Reading the interface of a minibinder against a BON domain-containing protein

The target is a BON domain-containing protein from Myxococcia, and the sequence may be just one domain of it: MWKKAVFGTVSAGFFGYVIWLSCLSPARHQIEWDVATRVRDVLERTGFEEVVPVVDGRDVELRGGVSSASEARRAERIVRMVRGVRVVRMDLRVAGEDSLGGGES

The starting design is a 69-residue minibinder: DKIIKIIIIFKITLKILKKIRKKYFKKMREVLRKNGDYDKYYKILGELIIKHIEIHIIQLIIIYKIIDD

Predicted starting complex, target first:
Amino acid sequence: MWKKAVFGTVSAGFFGYVIWLSCLSPARHQIEWDVATRVRDVLERTGFEEVVPVVDGRDVELRGGVSSASEARRAERIVRMVRGVRVVRMDLRVAGEDSLGGGES
Amino acid sequence: DKIIKIIIIFKITLKILKKIRKKYFKKMREVLRKNGDYDKYYKILGELIIKHIEIHIIQLIIIYKIIDD
């Protein structure tokens, strides 16, 4: 009886770990890849070739350079409208050496 | 002898689960590409997790029976 209870507990823990590795982790990567692909595509189409998206789940950080602060705000607005993006953070350089801190629009 | 039977059950279970995961993740990918519907995406993921739990319970019953004999 005791050995069977211990076996059941260890098996449940092992299987929970397998579910995490086999289901949850790949689902996260699938979402990240989808978001990254969409954001990269829109940035290229709208002329932000020097802006690189860094994706963590559904959160996007924009890095790189832009020509002006108004272009940085435009890039943020465009990326926030991409399906699946939850949060946009900005780490962009504007010609003139200022770094823009990102947040919500 | 019993150990070999247990290993075979594990291999069969993993093979079945791999086929199920392949089917479900294909469906989940299409939901993201077509609709971007995260509610439906997570619903399908939940169904996948339930399938894993159900198959694990069946596996435990079979292994328990082997050990008890």

All structures and outcomes described here are computed, not measured.

The binder has two helices joined by a loop. Its first helix lays Phe10, Leu17, Arg21, Phe25 and Leu32 along the target, from Phe14 to Asp34, and the region around its loop meets target Arg38 and Arg83. Its second helix runs back the other way, with Tyr38 and Tyr41 at target Ile31, Leu45 and His52 at target Cys23, and Leu60 and Ile67 at target Phe7. Mutations always refer to the binder.

1. The first mutant is D1S/I4K/L60Y/I61K. Binder Leu60 rests on target Phe7 and Ser11, while the other mutated residues make no lasting contact. The mutant scores above the starting design and is carried forward. Tyr60 lies against target Gly8, where the lack of a side chain may leave room for a flat ring. The lysines stay off the target and may suit solvent better than isoleucines, but no mutation can be credited alone.

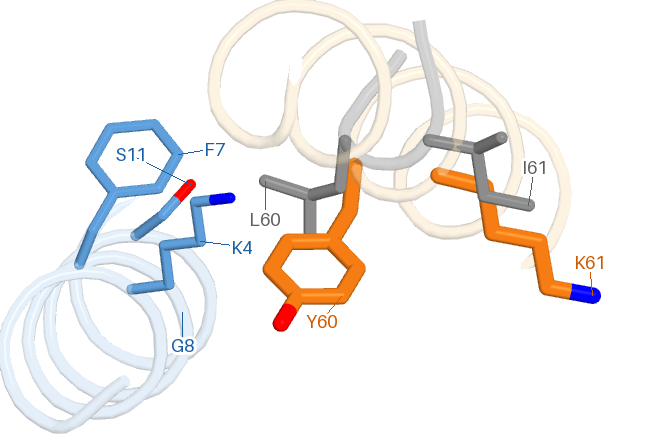
L60Y/I61K near target Lys4, Phe7, Gly8 and Ser11, with old side chains in gray, new ones in orange and target residues in blue. In every panel, a dashed line is a polar contact in that particular model; the text counts only contacts that most of the models share.

2. Next is K11I/R29K/Y60Q/I67L. In the binder, Lys11 is off the interface, Arg29 grazes target Gln30, Tyr60 covers target Gly8, and Ile67 meets target Lys4 and Phe7. The result is about level with the best design so far, which stays. Gln60 and Leu67 make only light contact, while binder Thr13 and Leu17 pick up target Phe15, and binder Arg21 reaches target Cys23. These gains may offset the losses.

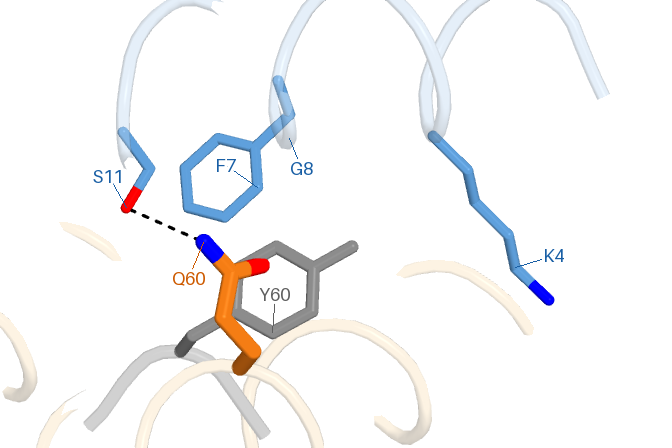
Y60Q with target Lys4, Phe7, Gly8 and Ser11.

3. Q59D replaces a glutamine that leans on target Phe15. It is computed to be roughly neutral and is not kept. The shorter aspartate only brushes the ring, suggesting that this contact contributes little.

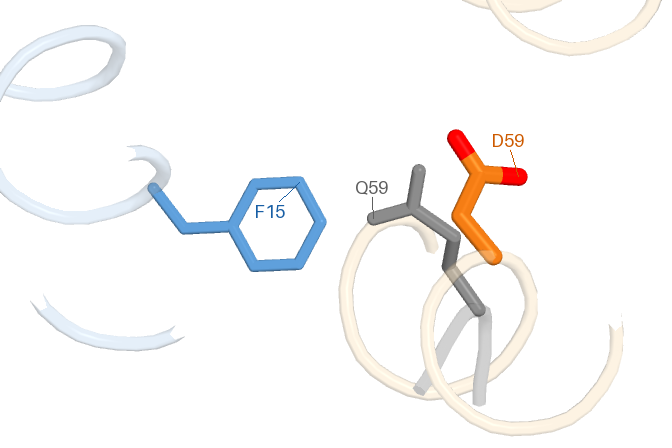
Q59D beside target Phe15.

4. In K11I/F25N/M28Q/R29D, binder Phe25 is the residue with substantial contacts: it sits against target Cys23, Pro26 and Ala27, and its backbone hydrogen-bonds to target Gln30. Binder Met28 skims target Ala27 and Gln30, Arg29 skims that same glutamine, and Lys11 is free. This mutant scores far below the best design so far. The prediction cannot place it reliably on the target. Loss of the ring is a plausible cause, though the mutations arrive together.

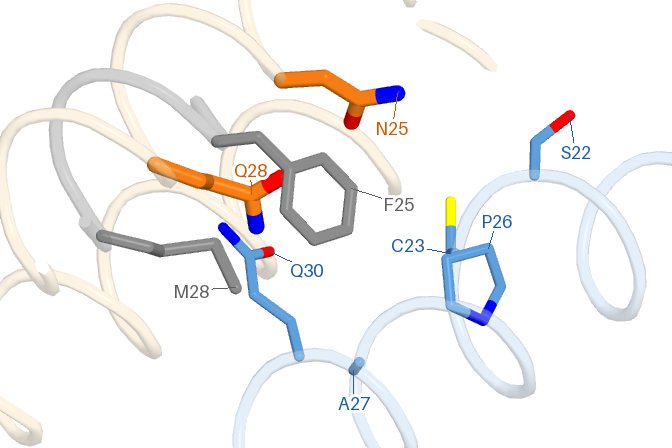
F25N/M28Q with target Ser22, Cys23, Pro26, Ala27 and Gln30.

5. F25N alone removes the same ring from target Cys23, Pro26 and Ala27. The change is computed to be strongly unfavorable. Asn25 retains just a faint touch on target Gln30, without the backbone hydrogen bond. A small polar amide probably cannot cover this nonpolar patch, and this mutation could by itself account for the previous result.

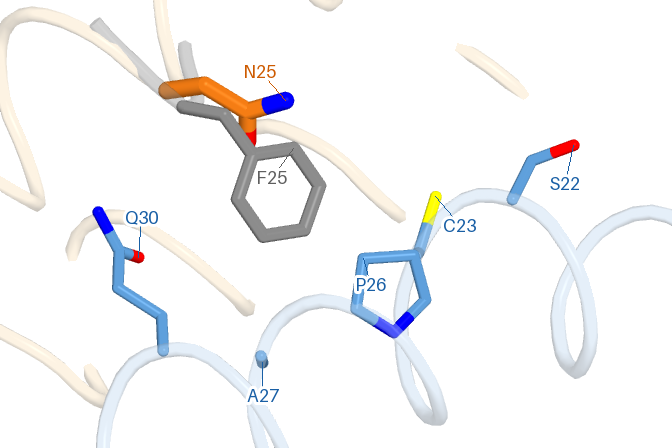
F25N with target Ser22, Cys23, Pro26, Ala27 and Gln30.

6. R33L/G36S/I50K/Q59D touches both helices and the loop. Binder Arg33 and Gly36 lightly contact target Arg38 and Arg83, respectively; Ile50 is away from the target, and Gln59 lies on target Phe15. Scoring above the best design so far, this mutant takes its place. Ser36 hydrogen-bonds to both target arginines, the Leu33 backbone bonds to target Arg83, and the backbone of binder Leu32 switches from Arg38 to Arg83. Lys50 and Asp59 stay clear of the target. Arginines are good hydrogen-bond donors, so offering them oxygens while removing a nearby positive charge may explain the gain, although neither change is isolated.

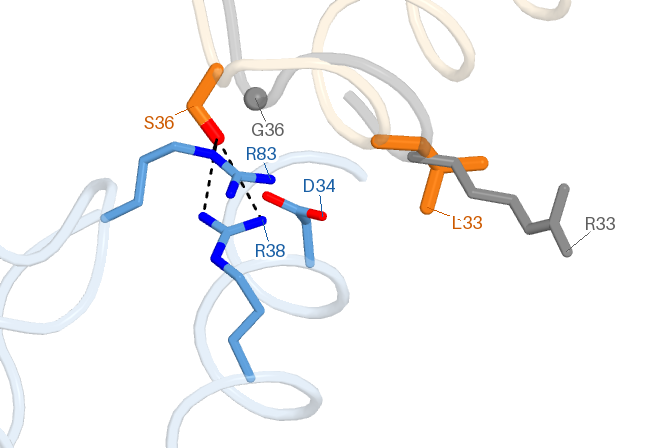
G36S/R33L with target Asp34, Arg38 and Arg83.

7. L45R puts a long, charged side chain where leucine nestles against target Cys23 and Ala27. The mutant scores below the best design so far and is set aside. Arg45 keeps target Ala27 but trades Cys23 for Leu24, and binder Leu32, Leu33 and Ser36 lose their hydrogen bonds to target Arg83, with Leu32 returning to Arg38. Arginine probably fits this nonpolar spot poorly enough to shift the binder.

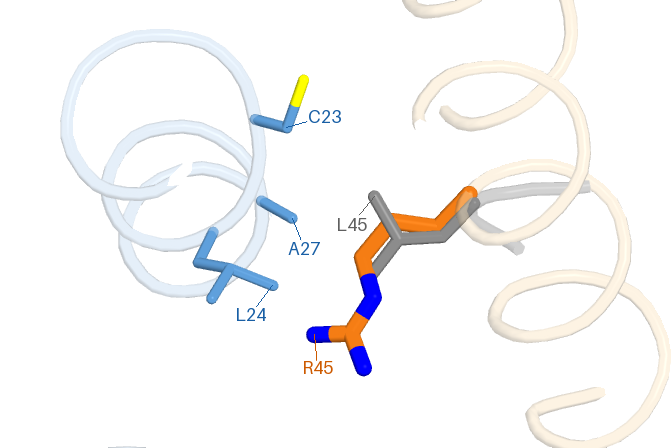
L45R with target Cys23, Leu24 and Ala27.

8. N35M/Y38I/Y41R/I63Y replaces a pair of interface tyrosines. Binder Tyr38 contacts target Ile31, Arg58 and Gly84. Binder Tyr41 lies across target Ala27, Gln30 and Ile31, hydrogen-bonding to the Ala27 backbone and to Gln30. Binder Asn35 grazes target Arg83, and Ile63 meets target Phe7. The combination is computed to be highly unfavorable, and no dependable binding arrangement emerges. Losing the tyrosines' broad surfaces and hydrogen bonds is a likely reason, but the other mutations may contribute.

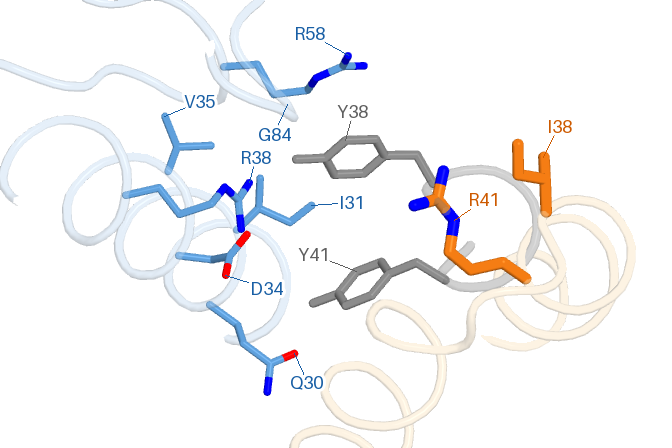
Y38I/Y41R, overlaid on the earlier design's pose, with target Gln30, Ile31, Asp34, Val35, Arg38, Arg58 and Gly84.

9. F25Q offers a longer amide than asparagine in place of the ring on target Cys23, Pro26 and Ala27. It scores far below the best design so far. Gln25 hydrogen-bonds to the backbone of target Ser22, and binder Tyr38 gains a bond to target Asp34, but the ring's contacts vanish along with the bonds to target Arg83. New hydrogen bonds apparently do not repay the lost nonpolar packing.

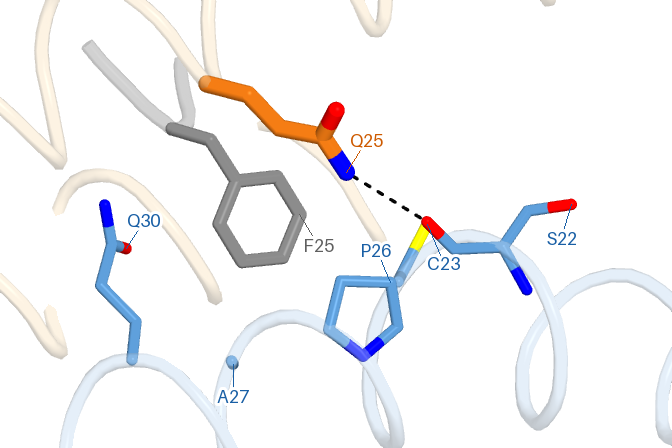
F25Q with target Ser22, Cys23, Pro26, Ala27 and Gln30.

10. L14E changes a first-helix leucine that has no persistent contact with the target. The mutation is computed to be favorable and joins the best design so far. Glu14 also stays off the target, yet binder Phe10 gains target Phe14 and Phe15, and binder His56 gains target Ile19, while binder Tyr64 loses its hydrogen bond to target Lys4. No direct contact explains the result. Glutamate might steady this lysine-rich helix by pairing with nearby positive charges.

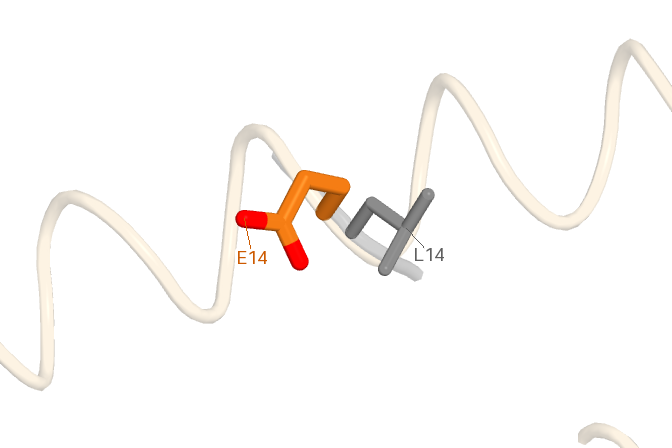
L14E, with no target residue close enough to be drawn.

11. F25L/K34M/H56D/Y64E spans the interface. Binder Phe25 covers target Cys23, Pro26 and Ala27; Lys34 brushes target Arg83; His56 contacts target Phe15 and Ile19; and Tyr64 contacts target Lys4 and Phe7. This mutant scores well below the best design so far, by a large margin, and its position on the target is uncertain. Acids probably suit those largely hydrophobic partners poorly, so the result cannot tell us whether leucine alone would serve at position 25.

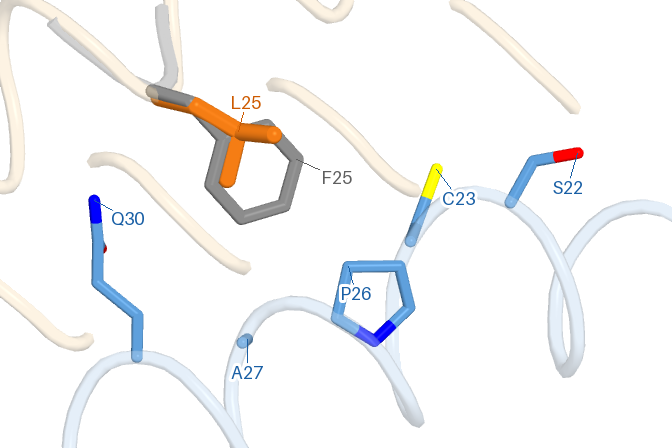
F25L, overlaid on the earlier design's pose, with target Ser22, Cys23, Pro26, Ala27 and Gln30.

12. R21H/F25D/Y41N/Y60H alters the binder's central Phe25 and Tyr41, which share target Ala27 and Gln30. It also replaces Arg21, on target Ser22, and Tyr60, on target Phe7, Gly8 and Ser11. Together the mutations are computed to be very unfavorable, leaving no trustworthy model of the complex. Asp25 fits the pattern of polar residues faring badly there, though Asn41 also removes a large ring.

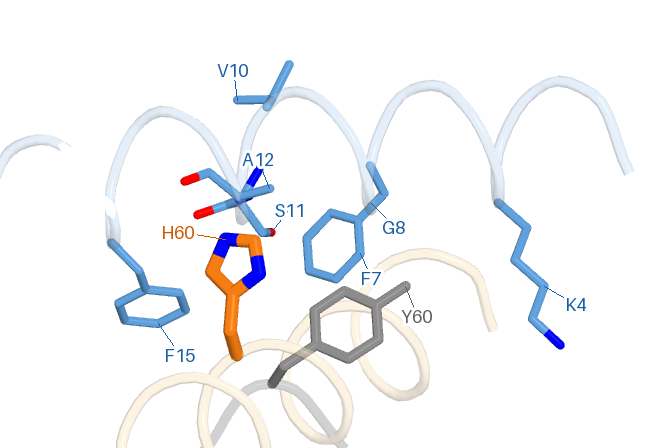
Y60H, overlaid on the earlier design's pose, with target Lys4, Phe7, Gly8, Val10, Ser11, Ala12 and Phe15.

13. R21T/N35D/Y41L/L45I replaces binder Tyr41, with its bonds to target Ala27 and Gln30, and Leu45, on target Cys23 and Ala27. It also changes Arg21, at target Ser22, and Asn35, just touching target Arg83. The mutant scores far below the best design so far and cannot be placed with confidence. Leucine lacks tyrosine's hydroxyl and isoleucine branches closer to the backbone than leucine, so hydrophobicity alone may not suffice.

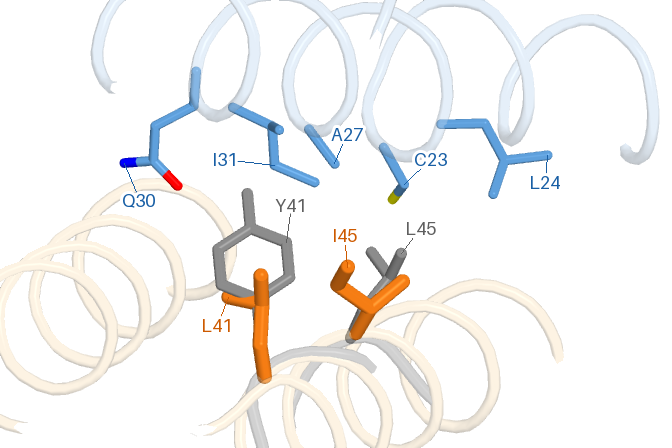
Y41L/L45I, overlaid on the earlier design's pose, with target Cys23, Leu24, Ala27, Gln30 and Ile31.

14. In M28F/R29M/Y42F/D59S, binder Tyr42 rests on target Ile31. The other contacts are glancing: Met28 with target Ala27 and Gln30, Arg29 with target Gln30, and Asp59 with target Phe15. The computed effect is strongly unfavorable, with no reliable docking. The old contacts do not explain so large a drop, although a rigid ring at position 28 might crowd the interface.

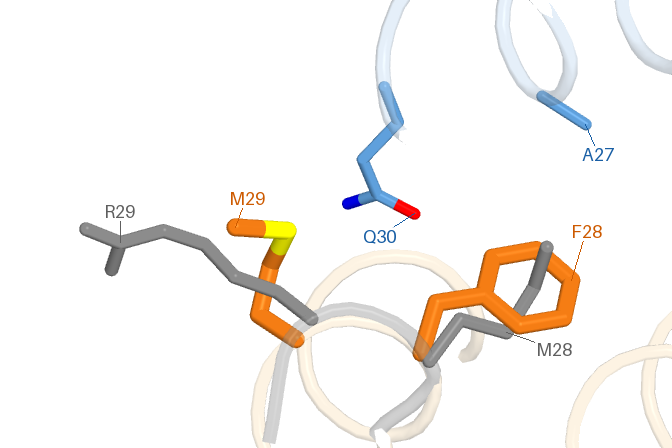
M28F/R29M, overlaid on the earlier design's pose, with target Ala27 and Gln30.

15. L32R replaces a leucine that lies against target Gln30, Ile31 and Asp34 and whose backbone bonds to target Arg38 and Arg83. The mutant scores far below the best design so far. Arg32 forms a salt bridge with target Asp34 and a hydrogen bond with target Gln30, and binder Tyr38 gains bonds to target Asp34 and Arg38. However, position 32 loses target Ile31 and its backbone bonds, binder Phe25 and Leu33 lose theirs, and binder Phe10 leaves target Phe14. The salt bridge seems to come at the cost of the wider fit.

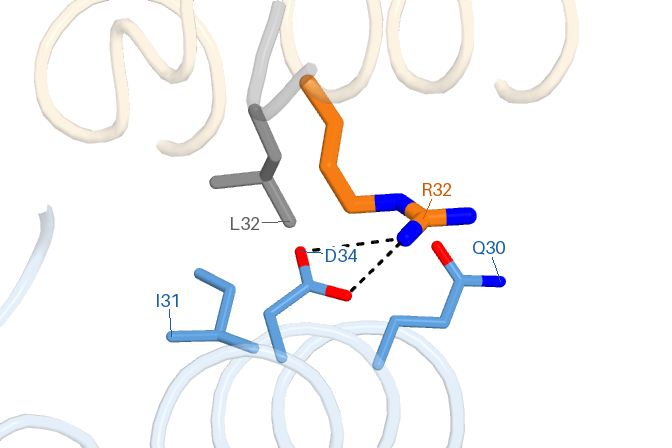
L32R with target Gln30, Ile31 and Asp34.

16. R29N/Y41L/L45V/H56K changes binder Tyr41, on target Ala27, Gln30 and Ile31, and Leu45, on target Cys23 and Ala27. It also replaces His56, on target Phe15 and Ile19, and Arg29, which grazes target Gln30. This set is computed to be highly unfavorable, and the predicted placement is unreliable. Smaller side chains at 41 and 45 may leave the center underfilled, though neither is tested alone.

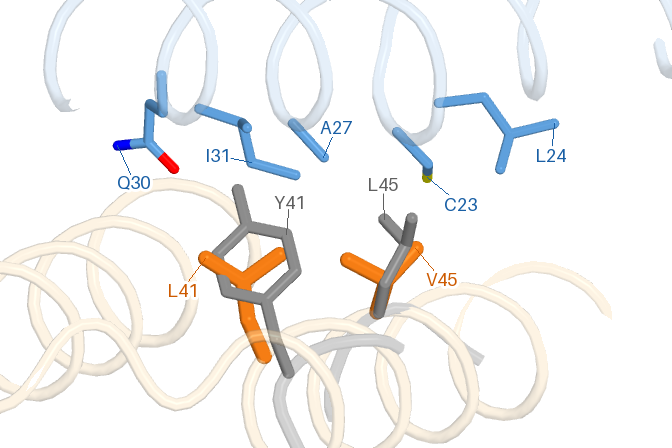
Y41L/L45V with target Cys23, Leu24, Ala27, Gln30 and Ile31.

The best design overall is mutant 10, which combines D1S/I4K/L60Y/I61K, R33L/G36S/I50K/Q59D and L14E. It scores far above the starting design, and its interface is predicted with confidence: SKIKKIIIIFKITEKILKKIRKKYFKKMREVLLKNSDYDKYYKILGELIKKHIEIHIIDYKIIYKIIDD

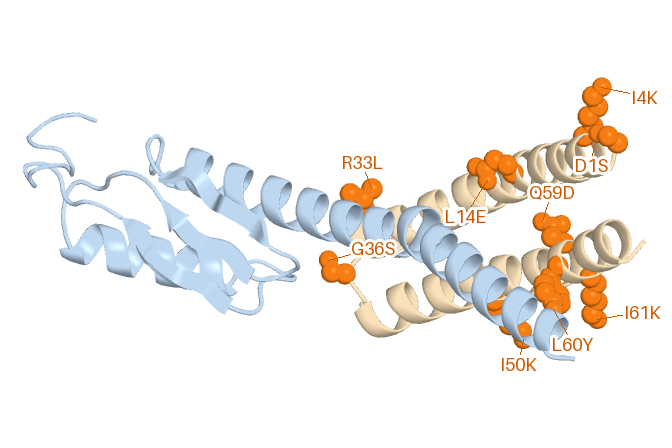
The whole final complex, with the target in pale blue, the binder in pale orange and side chains that differ from the start as orange spheres.

For this target, the predictions favor nonpolar side chains over the stretch from Cys23 to Ile31. The clearest evidence is for binder Phe25 on target Cys23, Pro26 and Ala27, binder Leu32 against target Ile31, and binder Leu45 on target Cys23 and Ala27. Tyrosine at binder position 41 also appears valuable, offering both a ring and a hydroxyl, although it and Tyr38 are only ever changed alongside other residues.

Near target Arg38 and Arg83, the predictions favor hydrogen-bond acceptors, supplied by binder Ser36 and the backbone at 32 and 33. Binder positions 59, 60 and 67 seem more forgiving. Away from the interface, charged residues in place of hydrophobic ones accompany each improvement, with only L14E tested alone. The changes to avoid are polar residues at 25 and arginine at 32 or 45: even where these make new hydrogen bonds or a salt bridge, predicted binding is poorer.